# An antibody interface on a NifU C-terminal domain

The target is the NIF system FeS cluster assembly NifU C-terminal domain-containing protein from a Planctomycetota bacterium.

Target sequence (residues unprefixed): MTTPPDDSHIRRIQVLCDEVVAPLFDLETSRLRVVAIDGPVAQVRLEGACAGCANSNRLLFAEIEALLKYHQDSVEYLEVVP

Starting antibody Fv (heavy chain H:, light chain L:, each numbered sequentially): VH: QVQLVQSGAEVKKPGSSVKVSCKASGGSISDAAYSWVRQAPGQGLEWMGWIHLVLELTNYAQKFQGRVIITADESSNTAYMELNSLKSEDTAVYYCAKFKWVPVYIGGGYKYVLEVIWGQGTMVTVSS VL: DIVLTQTPLSLPVSLGDQASISCRSSQSLLYSNGASMLHWYLQKPGQSPKLLIYKVSNRSSGVPDRFSGSGSGTDFTLKISRVEAEDLGVYFCSQTLMYMTQTFGAGTKLELK

Predicted starting complex, target first:
Amino acid sequence: MTTPPDDSHIRRIQVLCDEVVAPLFDLETSRLRVVAIDGPVAQVRLEGACAGCANSNRLLFAEIEALLKYHQDSVEYLEVVP
Amino acid sequence: QVQLVQSGAEVKKPGSSVKVSCKASGGSISDAAYSWVRQAPGQGLEWMGWIHLVLELTNYAQKFQGRVIITADESSNTAYMELNSLKSEDTAVYYCAKFKWVPVYIGGGYKYVLEVIWGQGTMVTVSS
Amino acid sequence: DIVLTQTPLSLPVSLGDQASISCRSSQSLLYSNGASMLHWYLQKPGQSPKLLIYKVSNRSSGVPDRFSGSGSGTDFTLKISRVEAEDLGVYFCSQTLMYMTQTFGAGTKLELK
């Protein structure tokens, strides 16, 4: 049903999160983990001390989505999964 | 320990080109951003461009757009900067610098620490 | 284009003095979360630059605690509480915009009176 995620595409999104966005947002006690890609959506898990911080997560996700669109990635949206 | 070793000094004539290499050891060229920065004698630092292979990013300063080409070769673990149509004002030391945000595990979480490693510099002299 | 303006361009001091260096950006470097990607480098004579402070106020590994950085948005400051001989050289502020651009200030030469 779902297409298996491309390891290199997942790695590119993961690097974007870890090296560009996470340092900007001071995710010192948390990490985004890219779990899967489903069409234009990357499914992510926020792990660590502030995994439930909704307001901080909203700003973070908006910035990541903006960068994905700026770079014209086929992934454009993030979805938090359990 | 990561090191960046740059190619040797060059003397060039106006109108020619130079290609400076920057070989990384202790890590993959593809997992970090590489900046090229020059410094004319007695002057400050001037950014030329970035490359990041995994992010598929190559960006140039407006001043150098059209004259500079920044590339990297993953198999040789080497970044390159080529500057064309050289002029006497291009006489400078050319640096490569590796930028990496490193996640460090501390007390049940991660902290992102910036690591910046500079090459030793490559003197390029442009004279007739 | 973002322009970083450093003042002063030359800062003569005596050893043991406090030193303060300003970096002003032509555009706000403030992100929605309050962070700024503003960094400080020291270049000693005959050497490559070395990262001193990253993201406004974080000391790089091995940097003594007499160095501190502060500021937000457009105005940033590097302070040295007690200048030592090894601190002499040229200080550059720099900004990075997610690998899209990088900018340097013109530099501040910290030198003995």

Nothing here is measured; every structure and outcome is a prediction.

## CDR-H2 and the neighbouring loops

Problem: L:M37 rests against P23 and L24, and L:M100 against Y70. Is the L:M37Y, L:M100I mutant worse at binding than the starting design?

Solution: Yes, it is predicted to be worse. No reliable pose emerges, so the new contacts are unknown. A ring or a branched side chain may fit less easily than flexible methionine, but either substitution could be responsible.

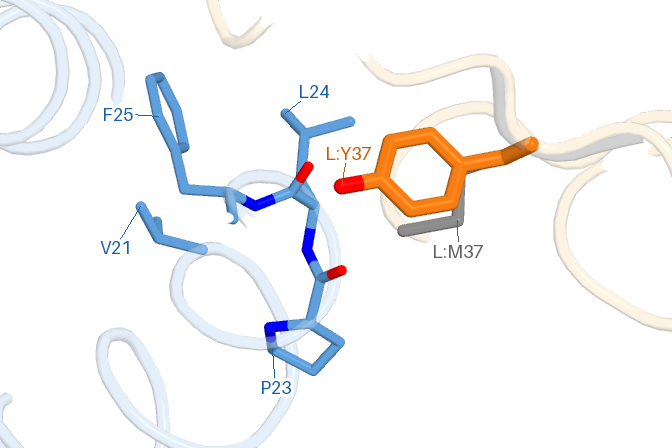
L:M37Y laid onto the earlier pose near P23, L24 and F25, with the old side chain gray, the new one orange and target residues blue. Only one of the repeated predictions is pictured each time, with dashes for its possible hydrogen bonds; the discussion ignores those that don't recur across predictions.

Problem: H:V54 lies against R11, R12 and V15. Is H:V54A a gain-of-affinity substitution?

Solution: No, predicted affinity is about unchanged. Alanine keeps only V15, suggesting that the arginine contacts are dispensable, though shifting contacts in CDR-H3 could compensate.

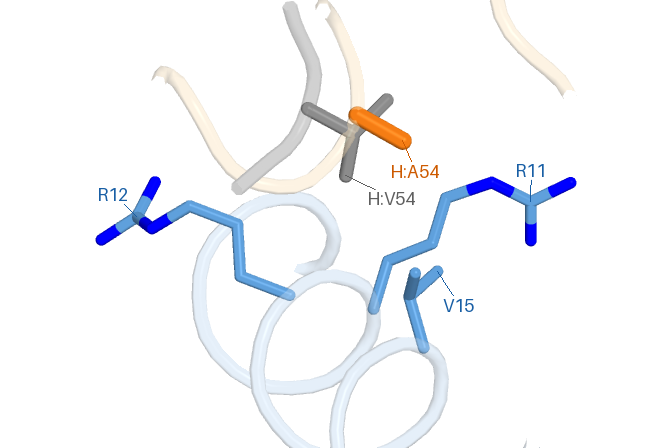
H:V54A beside R11, R12 and V15.

Problem: H:E56 only grazes R12. Does H:E56D damage the interface?

Solution: No, binding is expected to hold. The shorter aspartate has no consistent contact, and the glutamate probably contributes little.

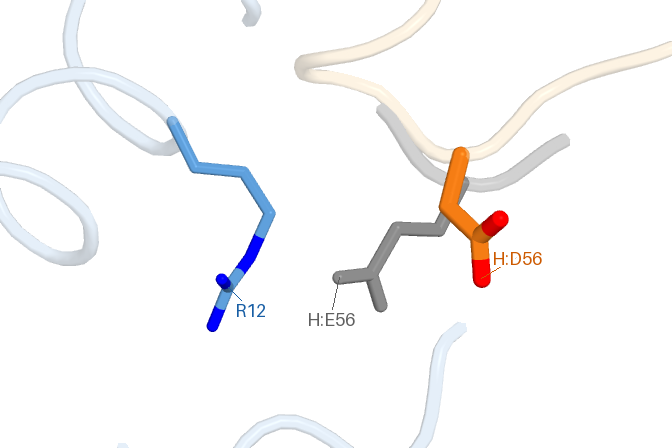
H:E56D near R12.

Problem: H:W101 covers E19 and P23, while L:Y99 touches V20. Do H:W101T and L:Y99W together give the target a stronger partner?

Solution: No, an equivalent one by prediction. Threonine keeps E19 but loses P23, and the new tryptophan still meets V20. Fresh CDR-H3 contacts, including a hydrogen bond from H:Y110 to E47, may offset the losses.

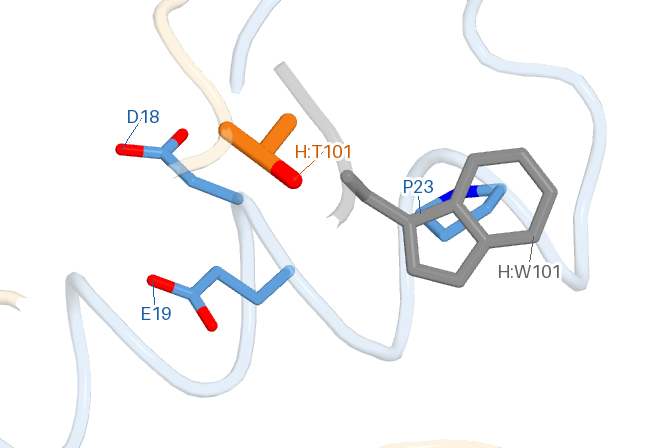
H:W101T with D18, E19 and P23.

Problem: H:V54 sits against R11, R12 and V15, and L:Y99 against V20. Is pairing H:V54Y with L:Y99R likely to hurt the interaction?

Solution: Yes, it is predicted to hurt, and the pose is too uncertain to interpret. Tyrosine might crowd the helix, or arginine's charge might suit V20 poorly. The starting design remains the best design so far.

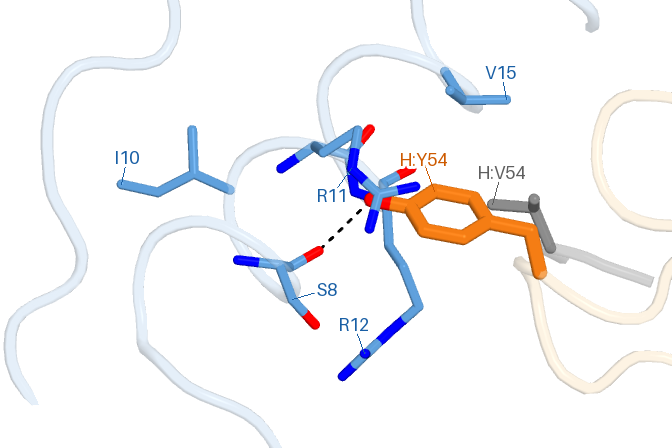
H:V54Y next to R11, R12 and V15.

## CDR-L1 and the tip of CDR-H3

Problem: L:N33 hydrogen-bonds to the L24 backbone and touches F25. Is the L:N33L mutant worse at binding than the best design so far?

Solution: No, it is predicted to be better, and the substitution is kept. Leucine gives up the hydrogen bond but stays against F25, while CDR-H3 gains contacts with R31, E47 and G48. This greasy patch probably prefers a hydrocarbon surface to a short amide.

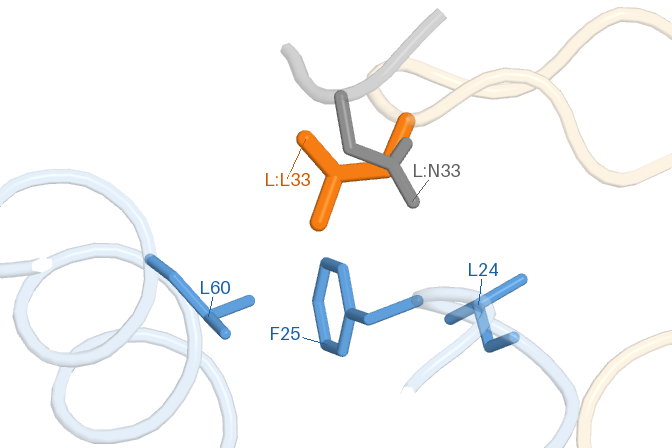
L:N33L beside L24 and F25.

Problem: H:I106 has no lasting contact with the target. Is H:I106S a gain-of-affinity substitution?

Solution: Yes, predicted affinity improves greatly, and this mutant becomes the best design so far. Serine hydrogen-bonds to E28, H:K111 settles against the same glutamate, and H:Y105 reaches G48. A small hydroxyl likely suits this acidic loop better than an idle hydrophobic group.

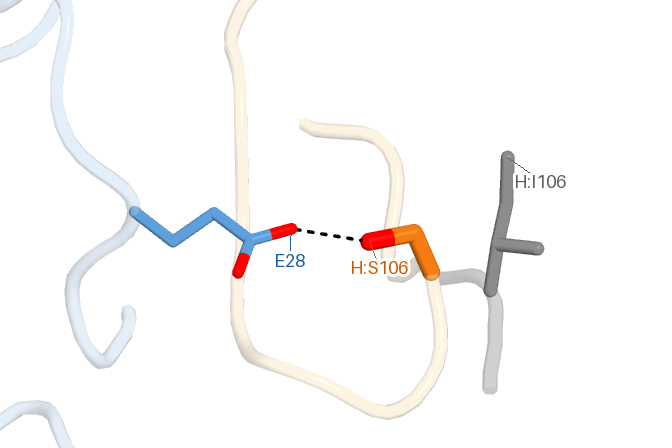
H:I106S near E28, with the old binder laid onto the new pose.

Problem: In the best design so far, L:L33 touches L24 and E63. Does L:L33K damage the interface?

Solution: No, predicted binding holds. Lysine lies against F25, where its carbon chain may stand in for leucine, and shows no salt bridge to E63. Leucine stays.

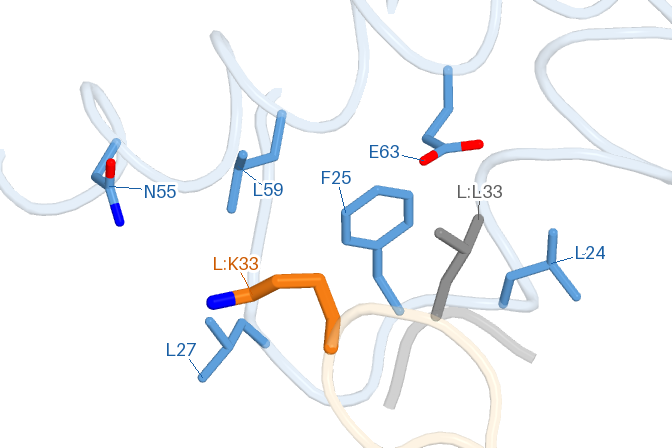
L:L33K among L24, F25 and E63.

Problem: H:G109 brushes E28, T29, A49, C50 and C53. Does H:G109Y give the target a stronger partner?

Solution: No, a weaker one is predicted. Tyrosine presses against E28 and C50, but the bond from H:S106 to E28 disappears. The ring may push the loop out of position.

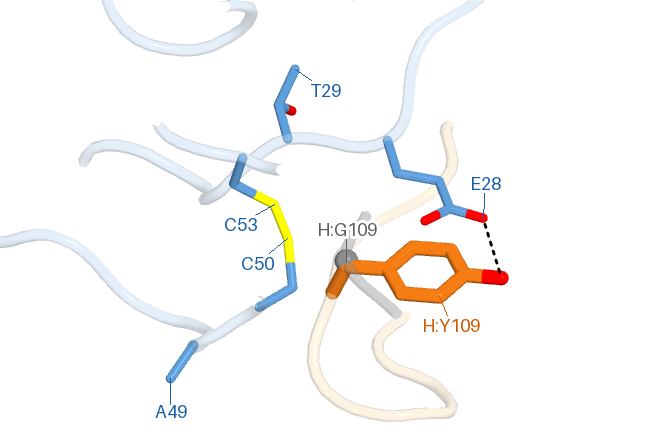
H:G109Y with E28, T29, A49 and C50.

Problem: H:G109H places histidine at that same lightly touching glycine. Is it likely to hurt the interaction?

Solution: Yes, predicted binding suffers badly. Histidine meets T29, while the H:S106 bond to E28, the H:W101 backbone bond to E19 and the H:Y105 contact with G48 all go. Both rings fare poorly, suggesting that the loop needs glycine's small size or flexibility.

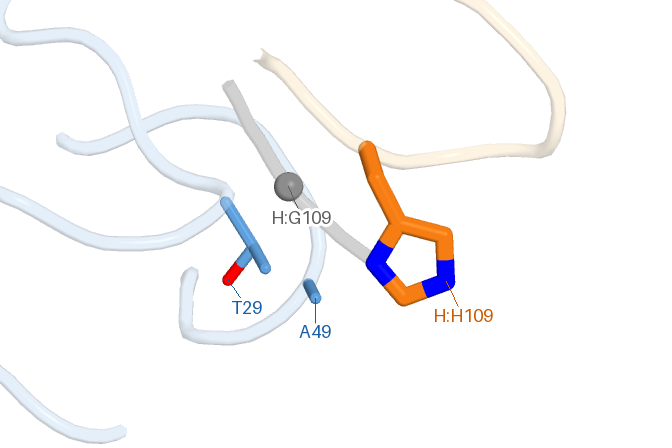
H:G109H near T29 and A49, with the old binder laid onto the new pose.

## Along the helical stretch from R11 to L24

Problem: H:S30 hydrogen-bonds to R11, and H:L55 nestles against V15 and L16. Is the H:S30F, H:L55Q mutant worse at binding than the best design so far?

Solution: Yes, far worse by prediction. Phenylalanine leans on R11, glutamine bonds to the R12 backbone, and the pose shifts, breaking hydrogen bonds to E19 and E28. Losing either the serine's bond or the leucine's hydrophobic fit could be the cause.

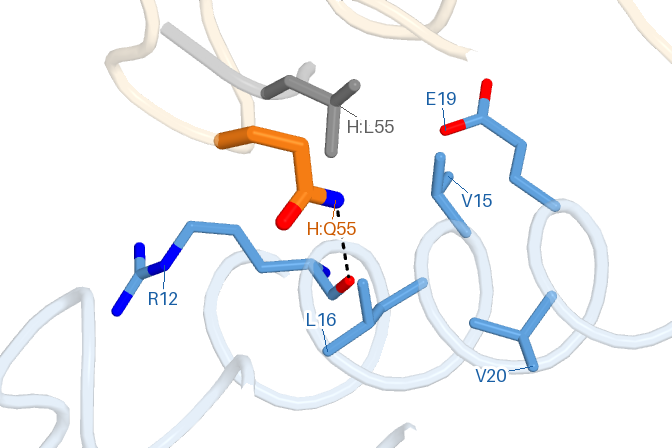
H:L55Q beside R12, V15 and L16.

Problem: H:D31 makes only glancing contact with E19. Is H:D31Q a gain-of-affinity substitution?

Solution: No, it reduces predicted affinity. Glutamine merely skims R11 and E19, which explains little. The effect may be indirect, since the H:W101 and H:S106 hydrogen bonds vanish, although H:H52 gains one to E19.

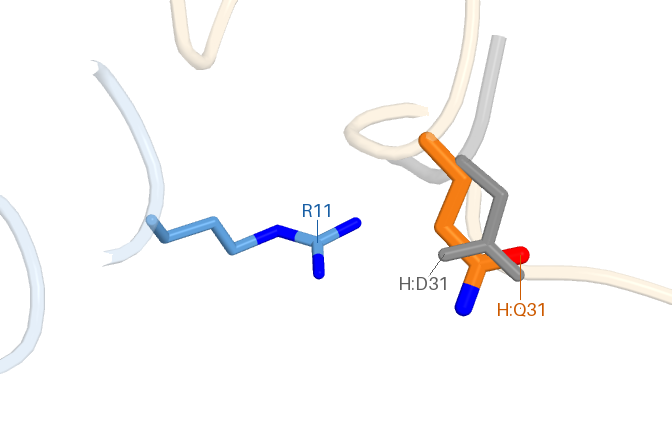
H:D31Q near R11.

Problem: H:L55 contacts both V15 and L16. Does H:L55V damage the interface?

Solution: Yes, binding is expected to suffer. Valine keeps V15 but loses L16, and the H:W101 backbone bond to E19 goes too. This spot appears to need leucine's reach as well as its hydrophobicity.

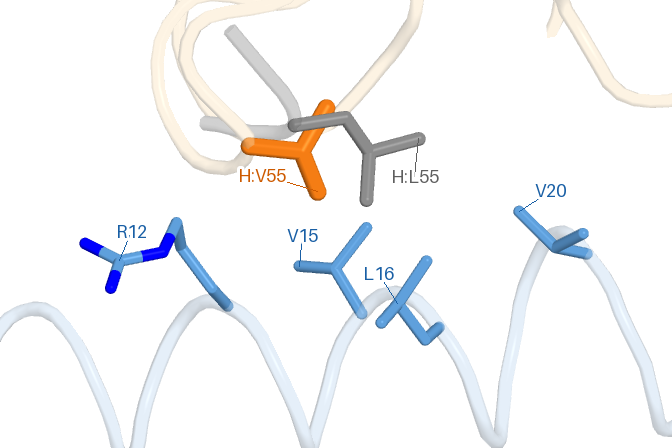
H:L55V beside V15 and L16.

Problem: H:K100 forms a salt bridge with E19, while H:Y112 hydrogen-bonds to D18 and lies across D18, A22 and P23. Do H:K100R and H:Y112R together give the target a stronger partner?

Solution: No, a much weaker one is predicted. H:R100 scarcely reaches E19, and H:R112 keeps A22 and P23 but loses D18. Geometry seems to matter more than positive charge alone, though the two effects cannot be separated.

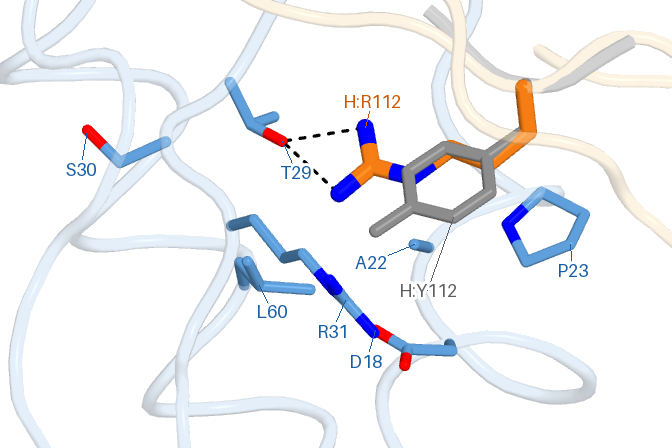
H:Y112R with D18, A22 and P23.

Problem: H:Y112M by itself replaces the tyrosine that bonds to D18 and covers A22 and P23. Is it likely to hurt the interaction?

Solution: Yes, it is predicted to hurt. Methionine touches the same residues but makes no hydrogen bond to D18, and other CDR-H3 contacts loosen. Tyrosine probably helps by holding a hydroxyl in place on a rigid ring.

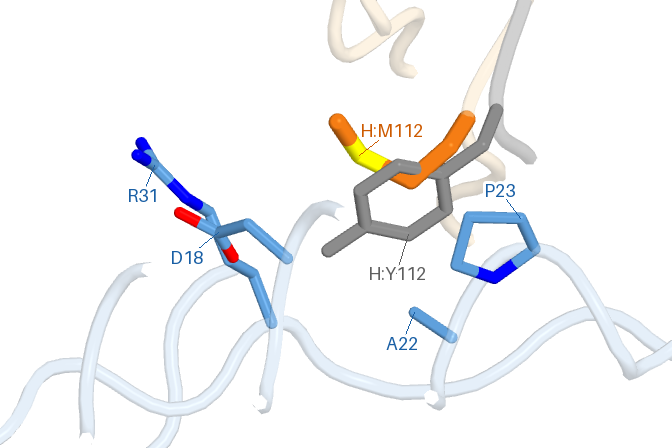
H:Y112M against D18, A22 and P23.

Problem: H:H52 now touches V15, and L:Y31 has no stable contact. Is the H:H52F, L:Y31H mutant worse at binding than the best design so far?

Solution: No, it is predicted to be better, and both substitutions are kept. Phenylalanine spans V15 and E19, histidine meets L24, and H:L55 and H:L57 pick up R12 and H71. Closer packing along the helix is a plausible reason, but neither substitution can claim the gain alone.

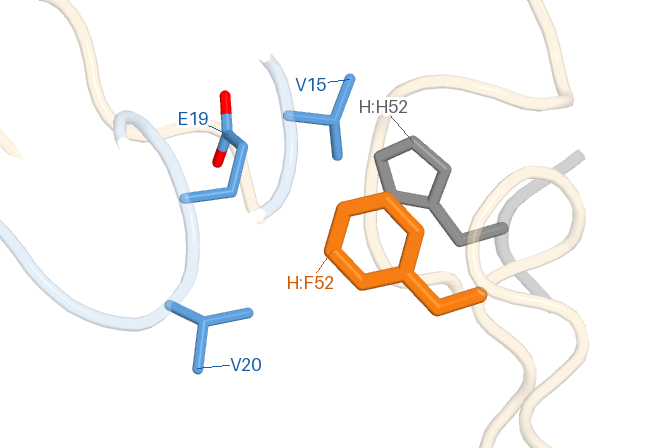
H:H52F beside V15, E19 and V20.

## What the target wants from a binder

The best design overall carries H:H52F, H:I106S, L:Y31H and L:N33L. It is predicted to bind far better than the start, with a confidently modelled interface.

Final sequence: VH: QVQLVQSGAEVKKPGSSVKVSCKASGGSISDAAYSWVRQAPGQGLEWMGWIFLVLELTNYAQKFQGRVIITADESSNTAYMELNSLKSEDTAVYYCAKFKWVPVYSGGGYKYVLEVIWGQGTMVTVSS VL: DIVLTQTPLSLPVSLGDQASISCRSSQSLLHSLGASMLHWYLQKPGQSPKLLIYKVSNRSSGVPDRFSGSGSGTDFTLKISRVEAEDLGVYFCSQTLMYMTQTFGAGTKLELK

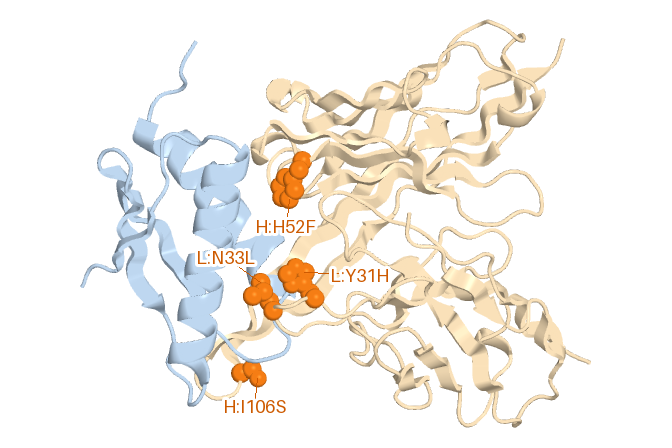
The whole final complex, with the target pale blue, the binder pale orange and the side chains that differ from the start as orange spheres.

The predictions favor hydrophobic cover on the helix: leucine at H:55 to reach V15 and L16, and phenylalanine at H:52, tested only alongside histidine at L:31. Near L24 and F25, they favor a side chain with a good stretch of hydrocarbon at L:33, leucine or lysine.

The acidic residues appear to want well-placed polar partners: tyrosine at H:112 for D18, lysine at H:100 for E19, and serine at H:106 near E28. The serine brings the largest predicted gain, although its hydrogen bond is not evident in the final model.

The predictions tolerate smaller residues at H:54 and H:56. They disfavor rings in place of H:G109, shortening H:L55, replacing H:Y112 with methionine, and trading H:D31 for glutamine.